# Side-chain swaps in a nanobody against a STAS/SEC14 domain protein

A tryptophan, broad and flat, stands out among the small hydrophobic and polar side chains on one largely helical face of a STAS/SEC14 domain-containing protein from Cytophagales. That face is the target site for our binder, a nanobody.

Target sequence: MKSLHHESNLEVTHLLKPNILYCNWIGPQTTEGIKQSGAVILDLQVRHAFRKILNDNTQVVGPWHLAARWTADEWFPAMVNAGMTHFAWVLSPNVFAETSAKRALPTGDVVTTFKSYDDAFAWLTDKP

Starting nanobody: QVQLQESGGGLVQPGGSLRLSCAASGRNFRAIAMSWFRQAPGKEREFVATAIEFFGSTFYADSVQGRFTVSRDNAKNTVYLQMNSLKPEDTAVYYCAILASVGPRDSLRYWGQGTQVTVSS

Here is the predicted structure of the unmutated complex.
């Protein structure tokens, strides 16, 4: 695995085999922080053309619902246009963070949610 | 198909400036990201800067942060790289790259032919 980005709220790692972009979000997330970090992930997506993303919210706490519409309506379409085909979202056990993620889901079937990393990883590796 | 035409390279003294341009042309495409990469002799090609269509976002390699500025003119499908405070280690062939959306969920990356930048006394 290879680290691509490291900040206090987000760690991004390239899982070399099976070629997955792993996004590990940590702690509370602000609207501005989500937008800034989302742009970083999009930059990495554009530079590396990943198809599969494992998005891990298990360490996210508190609500971030003010960024949910932007995530659903702006960020996900941008990622799809940049080549993303599958997004496995491991939900936070924190109820406020989980509720925020559910509000951020885009239309269509690009995103699938999971309660565990292992289930998300297995799902992504079963895809072409 | 999308075609890229780079210009603006040349010879410059240390501390000098250059402005690179790359114009993208073709039919039925949208430039999601317009980027600059460079390759010095004997080295692998490395990322320099990118301008992303969404959010107005720009990103830079650490080695050029604060000295280079990337910008794009969407009406002309053109990306620019303003290079200031140039150093000998900036000597390389600079390549334009574009990630183009060519249909729903269909995108392709295109590369220019490169333009030489030489920073030397």
């Amino acid at each position: 695995m290879k680290s691509l980005h490291h900040e206090s709220n987000l760690e991004v790692t390239h899982l070399l085999k099976p070629n997955i972009l792993y996004c590990n979000w940590i702690g509370p997330q602000t609207t501005e922080g989500i937008k800034q970090s989302g742009a970083v992930i999009l930059d990495l997506q554009v530079r590396h053309a990943f198809r599969k993303i494992l998005n891990d919210n298990t360490q996210v706490v508190g609500p971030w619902h003010l960024a949910a519409r932007w995530t659903a309506d702006e960020w996900f379409p941008a990622m799809v246009n940049a080549g993303m085909t599958h997004f496995a979202w491991v939900l936070s056990p924190n109820v406020f963070a989980e509720t925020s993620a559910k509000r951020a889901l885009p239309t269509g079937d690009v995103v699938t949610t999971f309660k565990s990393y292992d289930d998300a990883f297995a799902w992504l590796t079963d895809k072409p | 198909q999308v075609q890229l035409q780079e210009s603006g390279g040349g010879l410059v003294q240390p501390g000098g400036s250059l402005r690179l341009s790359c114009a993208a042309s073709g039919r039925n495409f949208r430039a999601i990201a317009m980027s600059w990469f460079r390759q010095a002799p004997g080295k692998e090609r490395e990322f320099v800067a990118t301008a992303i269509e969404f959010f107005g976002s720009t990103f830079y390699a650490d080695s050029v942060q604060g000295r280079f500025t990337v910008s794009r003119d969407n009406a002309k499908n053109t990306v620019y790289l303003q290079m200031n405070s140039l150093k000998p280690e900036d000597t390389a062939v600079y390549y334009c790259a574009i990630l183009a959306s060519v249909g729903p969920r269909d995108s392709l990356r295109y590369w220019g032919q490169g333009t030489q930048v030489t920073v030397s006394s």

Every structure and every change in binding described here is a computer prediction, with nothing measured at the bench. Residues are numbered sequentially along each chain, without an antibody numbering scheme.

Each mutant is built on, and compared with, the working design, meaning the best one so far. All swaps are in the nanobody, whose three binding loops are CDR1, CDR2 and CDR3.

## Leu99 to Trp

Swapping Leu99 in CDR3 for Trp sends computed binding down. The leucine rests against target Ala82, whereas the mutant cannot be placed reliably on the target. An indole ring may be too bulky for this spot.

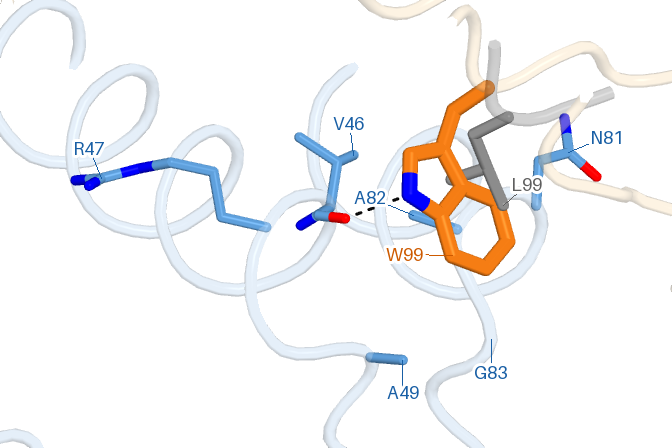
Leu99 to Trp near target Val46, Asn81 and Ala82, with the old side chain gray, the new one orange and target residues blue. Throughout, dashed lines are the polar contacts of just the one model drawn; the text follows the consensus of the predictions, so the two can differ.

## Ile32 to Lys

With Lys replacing Ile32 in CDR1, the mutant comes out behind in the prediction. Isoleucine lies against target Asn81, and no dependable binding position emerges with lysine. A flexible, charged chain probably substitutes poorly for compact hydrophobic packing.

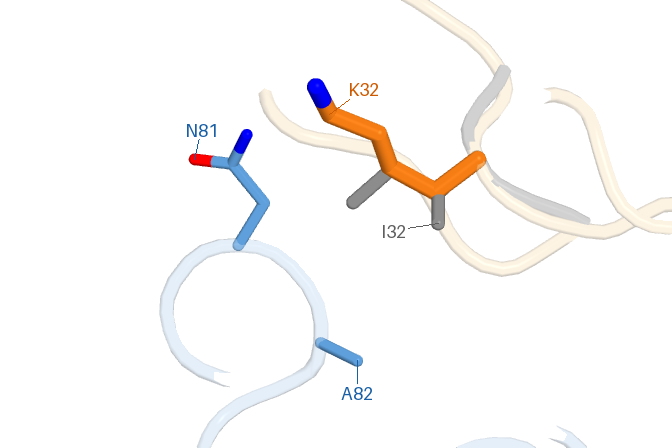
Ile32 to Lys, overlaid on the earlier pose, near target Asn81 and Ala82.

## Leu99 to Ile

Changing Leu99 to Ile raises computed binding, and this becomes the working design. Isoleucine keeps the contact with target Ala82 and adds Ala78. It is the same size as leucine but branches closer to the backbone, so shape seems to matter against these small alanines.

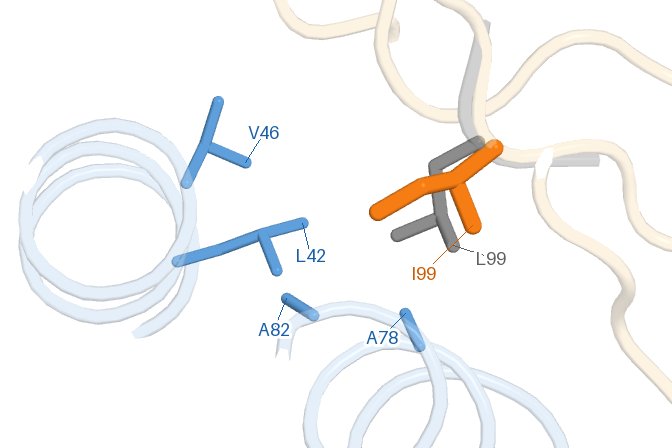
Leu99 to Ile in the new pose, near target Leu42, Val46, Ala78 and Ala82.

## Phe55 to Lys, Ser101 to Arg and Arg109 to Tyr

Together, Phe55 to Lys in CDR2 and Ser101 to Arg and Arg109 to Tyr in CDR3 make computed binding drop sharply. In the working design, Phe55 now lies along target Glu32, Lys35 and Gln36. Ser101 grazes target Glu74, and Arg109 brushes target Val46, Asn81 and Ala82. The mutant has no trustworthy pose. Losing the aromatic ring could contribute, but the three effects cannot be separated.

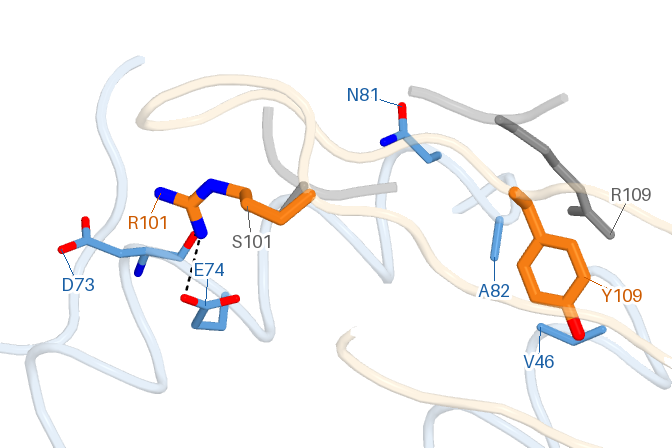
Arg109 to Tyr and Ser101 to Arg near target Val46, Glu74, Asn81 and Ala82.

## Leu108 to Lys

Lys in place of Leu108 in CDR3 falls far behind in the prediction. The leucine only skims target Asn81, and the lysine makes no lasting contact. Elsewhere, nanobody Ile52 gains target Asp43, while Phe54 gains target Ala78 and loses Trp70. These distant changes suggest a different seating, though they do not clearly explain so large a loss.

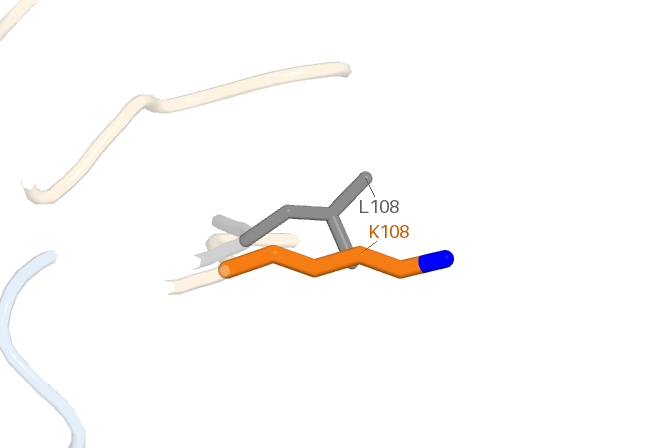
Leu108 to Lys in the new pose, with no target residue near enough to draw.

## Ser107 to Ile

Computed binding goes down steeply when Ser107 in CDR3 becomes Ile. Serine sits against target Pro77, and its backbone hydrogen-bonds to target Asn81. The mutant finds no reliable placement, perhaps because a larger, branched side chain crowds this close approach.

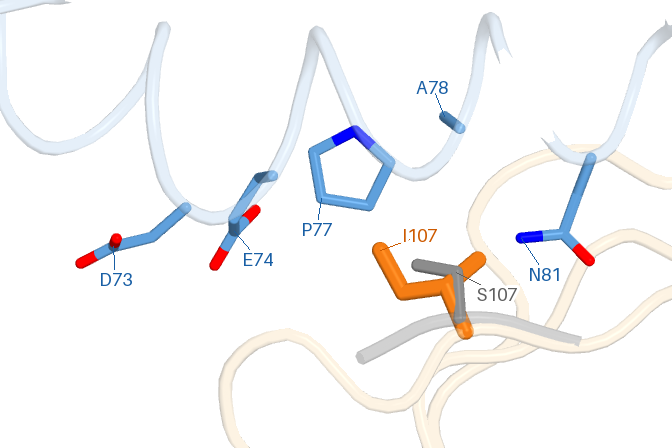
Ser107 to Ile near target Pro77, Ala78 and Asn81.

## Arg109 to Trp

Replacing Arg109 with Trp leaves the mutant well behind in the prediction. Arginine makes only glancing contact with target Val46, Asn81 and Ala82, yet with tryptophan the complex becomes uncertain. A rigid ring may not fit where a flexible chain can bend aside.

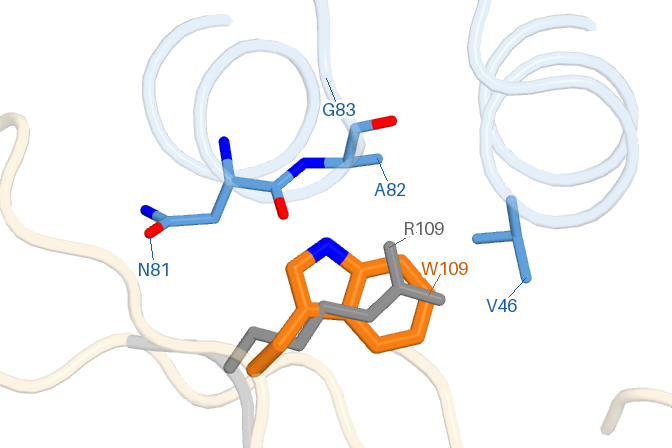
Arg109 to Trp, overlaid on the earlier pose, near target Val46, Asn81, Ala82 and Gly83.

## Leu108 to Asp

Turning Leu108 into Asp lowers computed binding. The faint touch on target Asn81 disappears, and aspartate finds no stable partner. So small a contact change explains little, and the effect may run through the loop's shape.

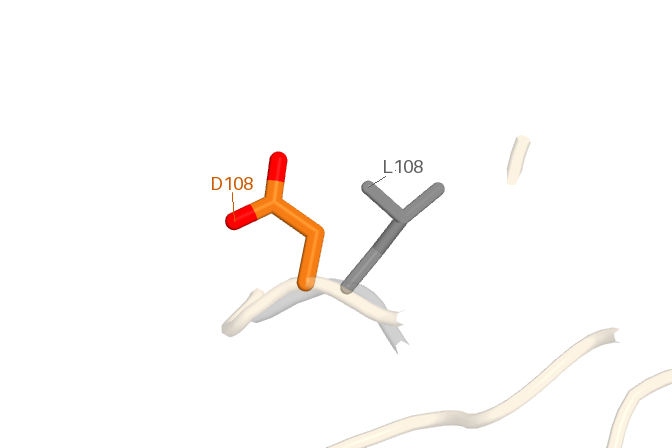
Leu108 to Asp in the new pose, with no target residue within drawing range.

## Ser107 to Gly

Trimming Ser107 to Gly puts the mutant ahead in the prediction, making it the working design. Glycine gives up the packing on target Pro77 and the hydrogen bond to Asn81, which it now merely brushes. Meanwhile, nanobody Phe54 gains target Glu74 and Ala78. Glycine permits backbone angles that other residues resist, so it may let the nanobody settle more closely elsewhere. Isoleucine's result here also fits a need for room.

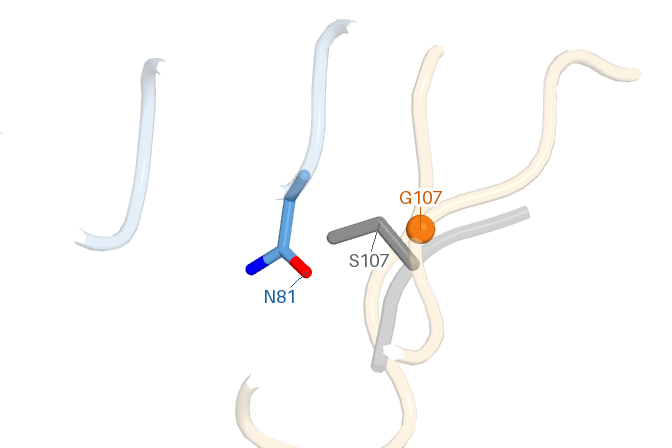
Ser107 to Gly in the new pose, beside target Asn81.

## Leu108 to Lys, next to Gly107

On this background, Leu108 to Lys sends computed binding up and joins the working design. Leucine has no consistent target contact here, while lysine lightly touches target Asn81, and the backbone of nanobody Pro104 gains a hydrogen bond to that residue. The same swap does badly next to Ser107, so its effect depends on its neighbour, plausibly through the shapes CDR3 can adopt.

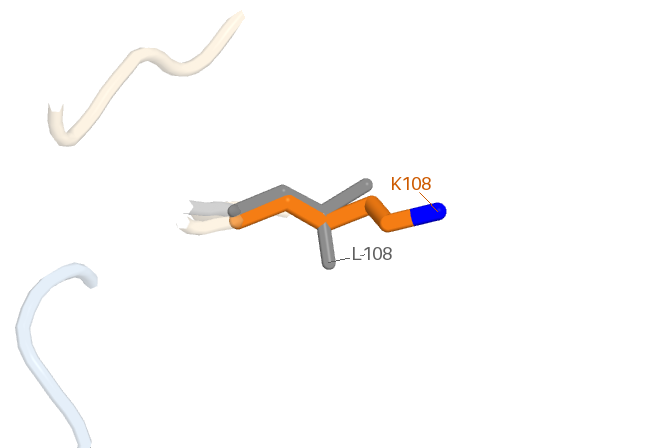
Leu108 to Lys, with no target residue close enough to show.

## Phe54 to Ser

Swapping Phe54 in CDR2 for Ser causes a large fall in computed binding. The ring nestles among target Leu42, Trp70, Glu74, Trp75 and Ala78, and without it no convincing pose remains. A small polar serine presumably cannot cover this mostly hydrophobic patch.

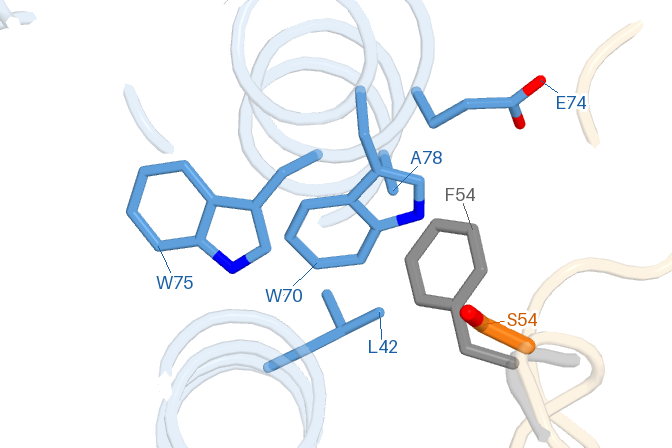
Phe54 to Ser among target Leu42, Trp70, Glu74, Trp75 and Ala78.

## Phe55 to Gly

The Phe55 to Gly mutant comes out far behind in the prediction. Phenylalanine at this stage leans on target Lys35 and Trp70, while glycine holds no steady contact. Nanobody Pro104 also loses its hydrogen bond to target Asn81. The ring likely helps brace the interface by covering the tryptophan and the lysine's hydrocarbon stem.

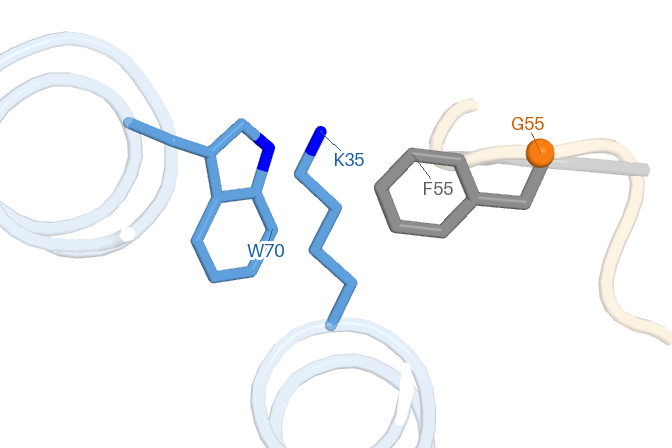
Phe55 to Gly beside target Lys35 and Trp70.

## Ile52 to Tyr, Phe59 to Asn and Asp106 to Thr

Combining Ile52 to Tyr and Phe59 to Asn in CDR2 with Asp106 to Thr in CDR3 cuts computed binding heavily. Beforehand, Ile52 contacts target Leu42 and Asp43, Phe59 covers target Ala39, Val40 and Asp43, and the Asp106 backbone hydrogen-bonds to target Asn81. Afterwards the placement is unreliable. Disturbed packing along the helix is plausible, but no single swap can be blamed.

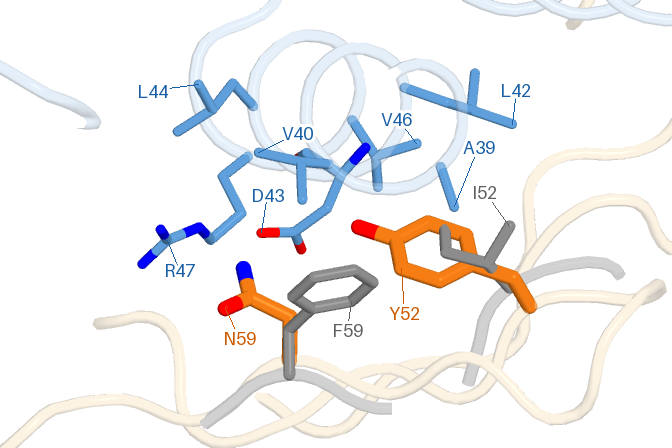
Ile52 to Tyr and Phe59 to Asn, overlaid on the earlier pose, near target Ala39, Val40, Leu42 and Asp43.

## Arg109 to Gln

Computed binding drops a long way when Arg109 alone becomes Gln. Arginine in the working design hydrogen-bonds to the backbone of target Val46, a residue that glutamine only grazes. The shorter chain probably cannot make that bond from this pose.

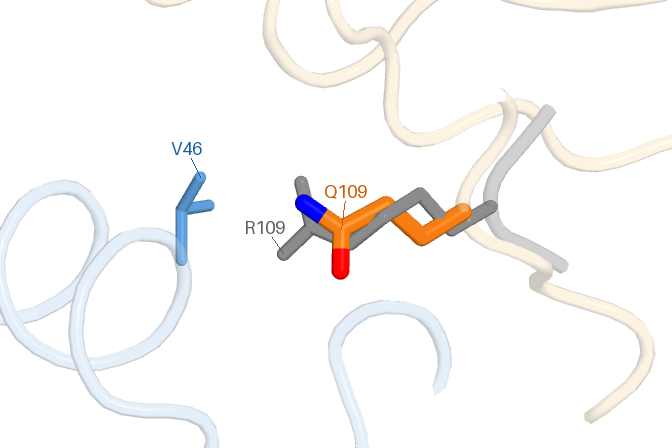
Arg109 to Gln beside target Val46.

## Pro104 to Ser

Ser instead of Pro104 in CDR3 comes out behind in the prediction. This position loses its backbone hydrogen bond to target Asn81, and nanobody Ser101 and Asp106 lose their bonds to the same residue. Proline restricts the backbone, so it may hold the loop in a shape that presents these groups together.

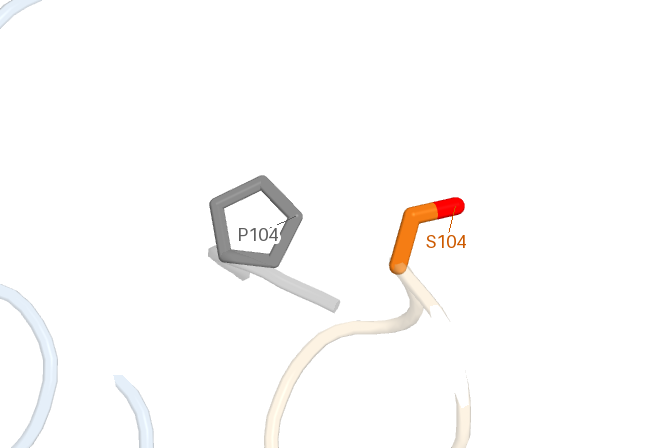
Pro104 to Ser in the new pose, with no target residue near enough to appear.

## Lys108 to Gln

Exchanging Lys108 for Gln leaves computed binding about level, so the working design keeps lysine. Both residues just brush target Asn81. The bond from nanobody Pro104 to Asn81 disappears at no clear cost, which suggests that neither it nor the positive charge is essential to lysine's earlier gain.

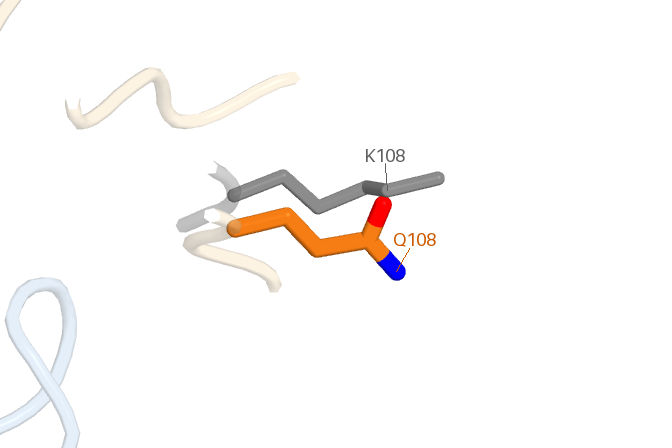
Lys108 to Gln, with no target residue in range to draw.

## Ser101 to Leu, Gly103 to Arg and Arg109 to Gln

Three CDR3 swaps, Ser101 to Leu, Gly103 to Arg and Arg109 to Gln, together lift computed binding and give a new working design. Leu101 keeps serine's packing on target Asn81 without its hydrogen bond. Gly103 had skimmed Asn81, whereas Arg103 has no persistent contact. Position 109 trades its bond to the backbone of target Val46 for one to the backbone of Asn81.

The whole nanobody shifts. Its Phe37 gains target Val46, its Phe55 gains target Glu32, and its Glu53 approaches the like-charged target Glu74. Its Ile32, Ala33 and Phe54 leave target Asn81, Val46 and Leu42, respectively. Gln109, costly alone, may suit this new arrangement, but the gain belongs to the trio.

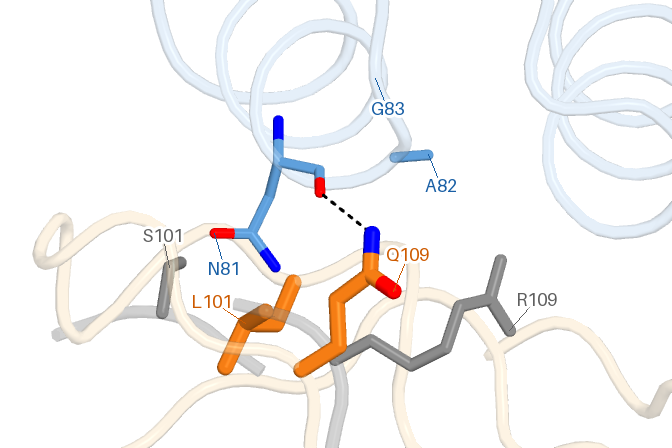
Ser101 to Leu and Arg109 to Gln in the new pose, near target Asn81, Ala82 and Gly83.

## The resulting design

This mutant is the best overall, with a confidently modelled interface and predicted binding far above the start. It carries Ile99, Leu101, Arg103, Gly107, Lys108 and Gln109.

Final nanobody: QVQLQESGGGLVQPGGSLRLSCAASGRNFRAIAMSWFRQAPGKEREFVATAIEFFGSTFYADSVQGRFTVSRDNAKNTVYLQMNSLKPEDTAVYYCAIIALVRPRDGKQYWGQGTQVTVSS

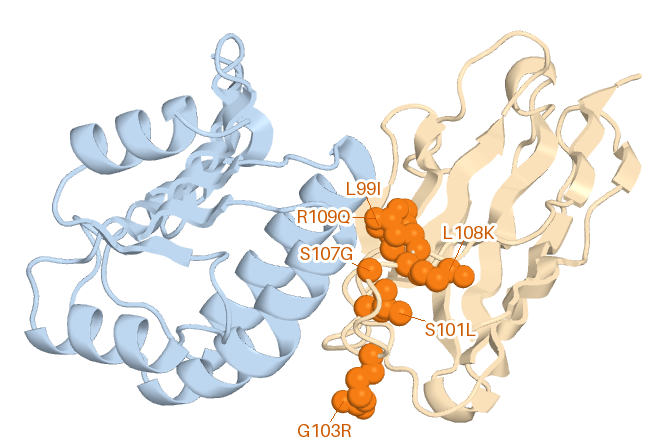
The whole final complex, with the target pale blue, the nanobody pale orange and side chains that differ from the start as orange spheres.

## What this target wants from a binder

The predictions favor aromatic packing from CDR2. In the final model, Phe54 meets target Lys35 and Trp70, and Phe55 meets target Glu32, Lys35 and Gln36. Phe59 and Ile52, never changed singly, cover the helix around target Ala39.

Around target Leu42, Val46, Ala78 and Ala82, they favor medium-sized hydrophobic side chains, supplied by Ile32 and Ile99. Target Asn81 is the polar hub, hydrogen-bonding with the backbones of nanobody Ile99 and Lys108 and, through its own backbone, with Gln109. Nanobody Arg30 also forms a salt bridge with target Glu74, and Arg105 bonds to the backbone of target Asp73, though neither is tested by a swap.

Within CDR3, the predictions prefer Pro104, Gly107 and, next to that glycine, a long polar residue such as Lys or Gln at 108. They argue against stripping the rings from 54 or 55, putting Lys at 32 or Ile at 107, and placing Trp at 99 or 109. Judge swaps at 108 and 109 alongside the rest of the loop, because the same residue can fare very differently when its neighbours change.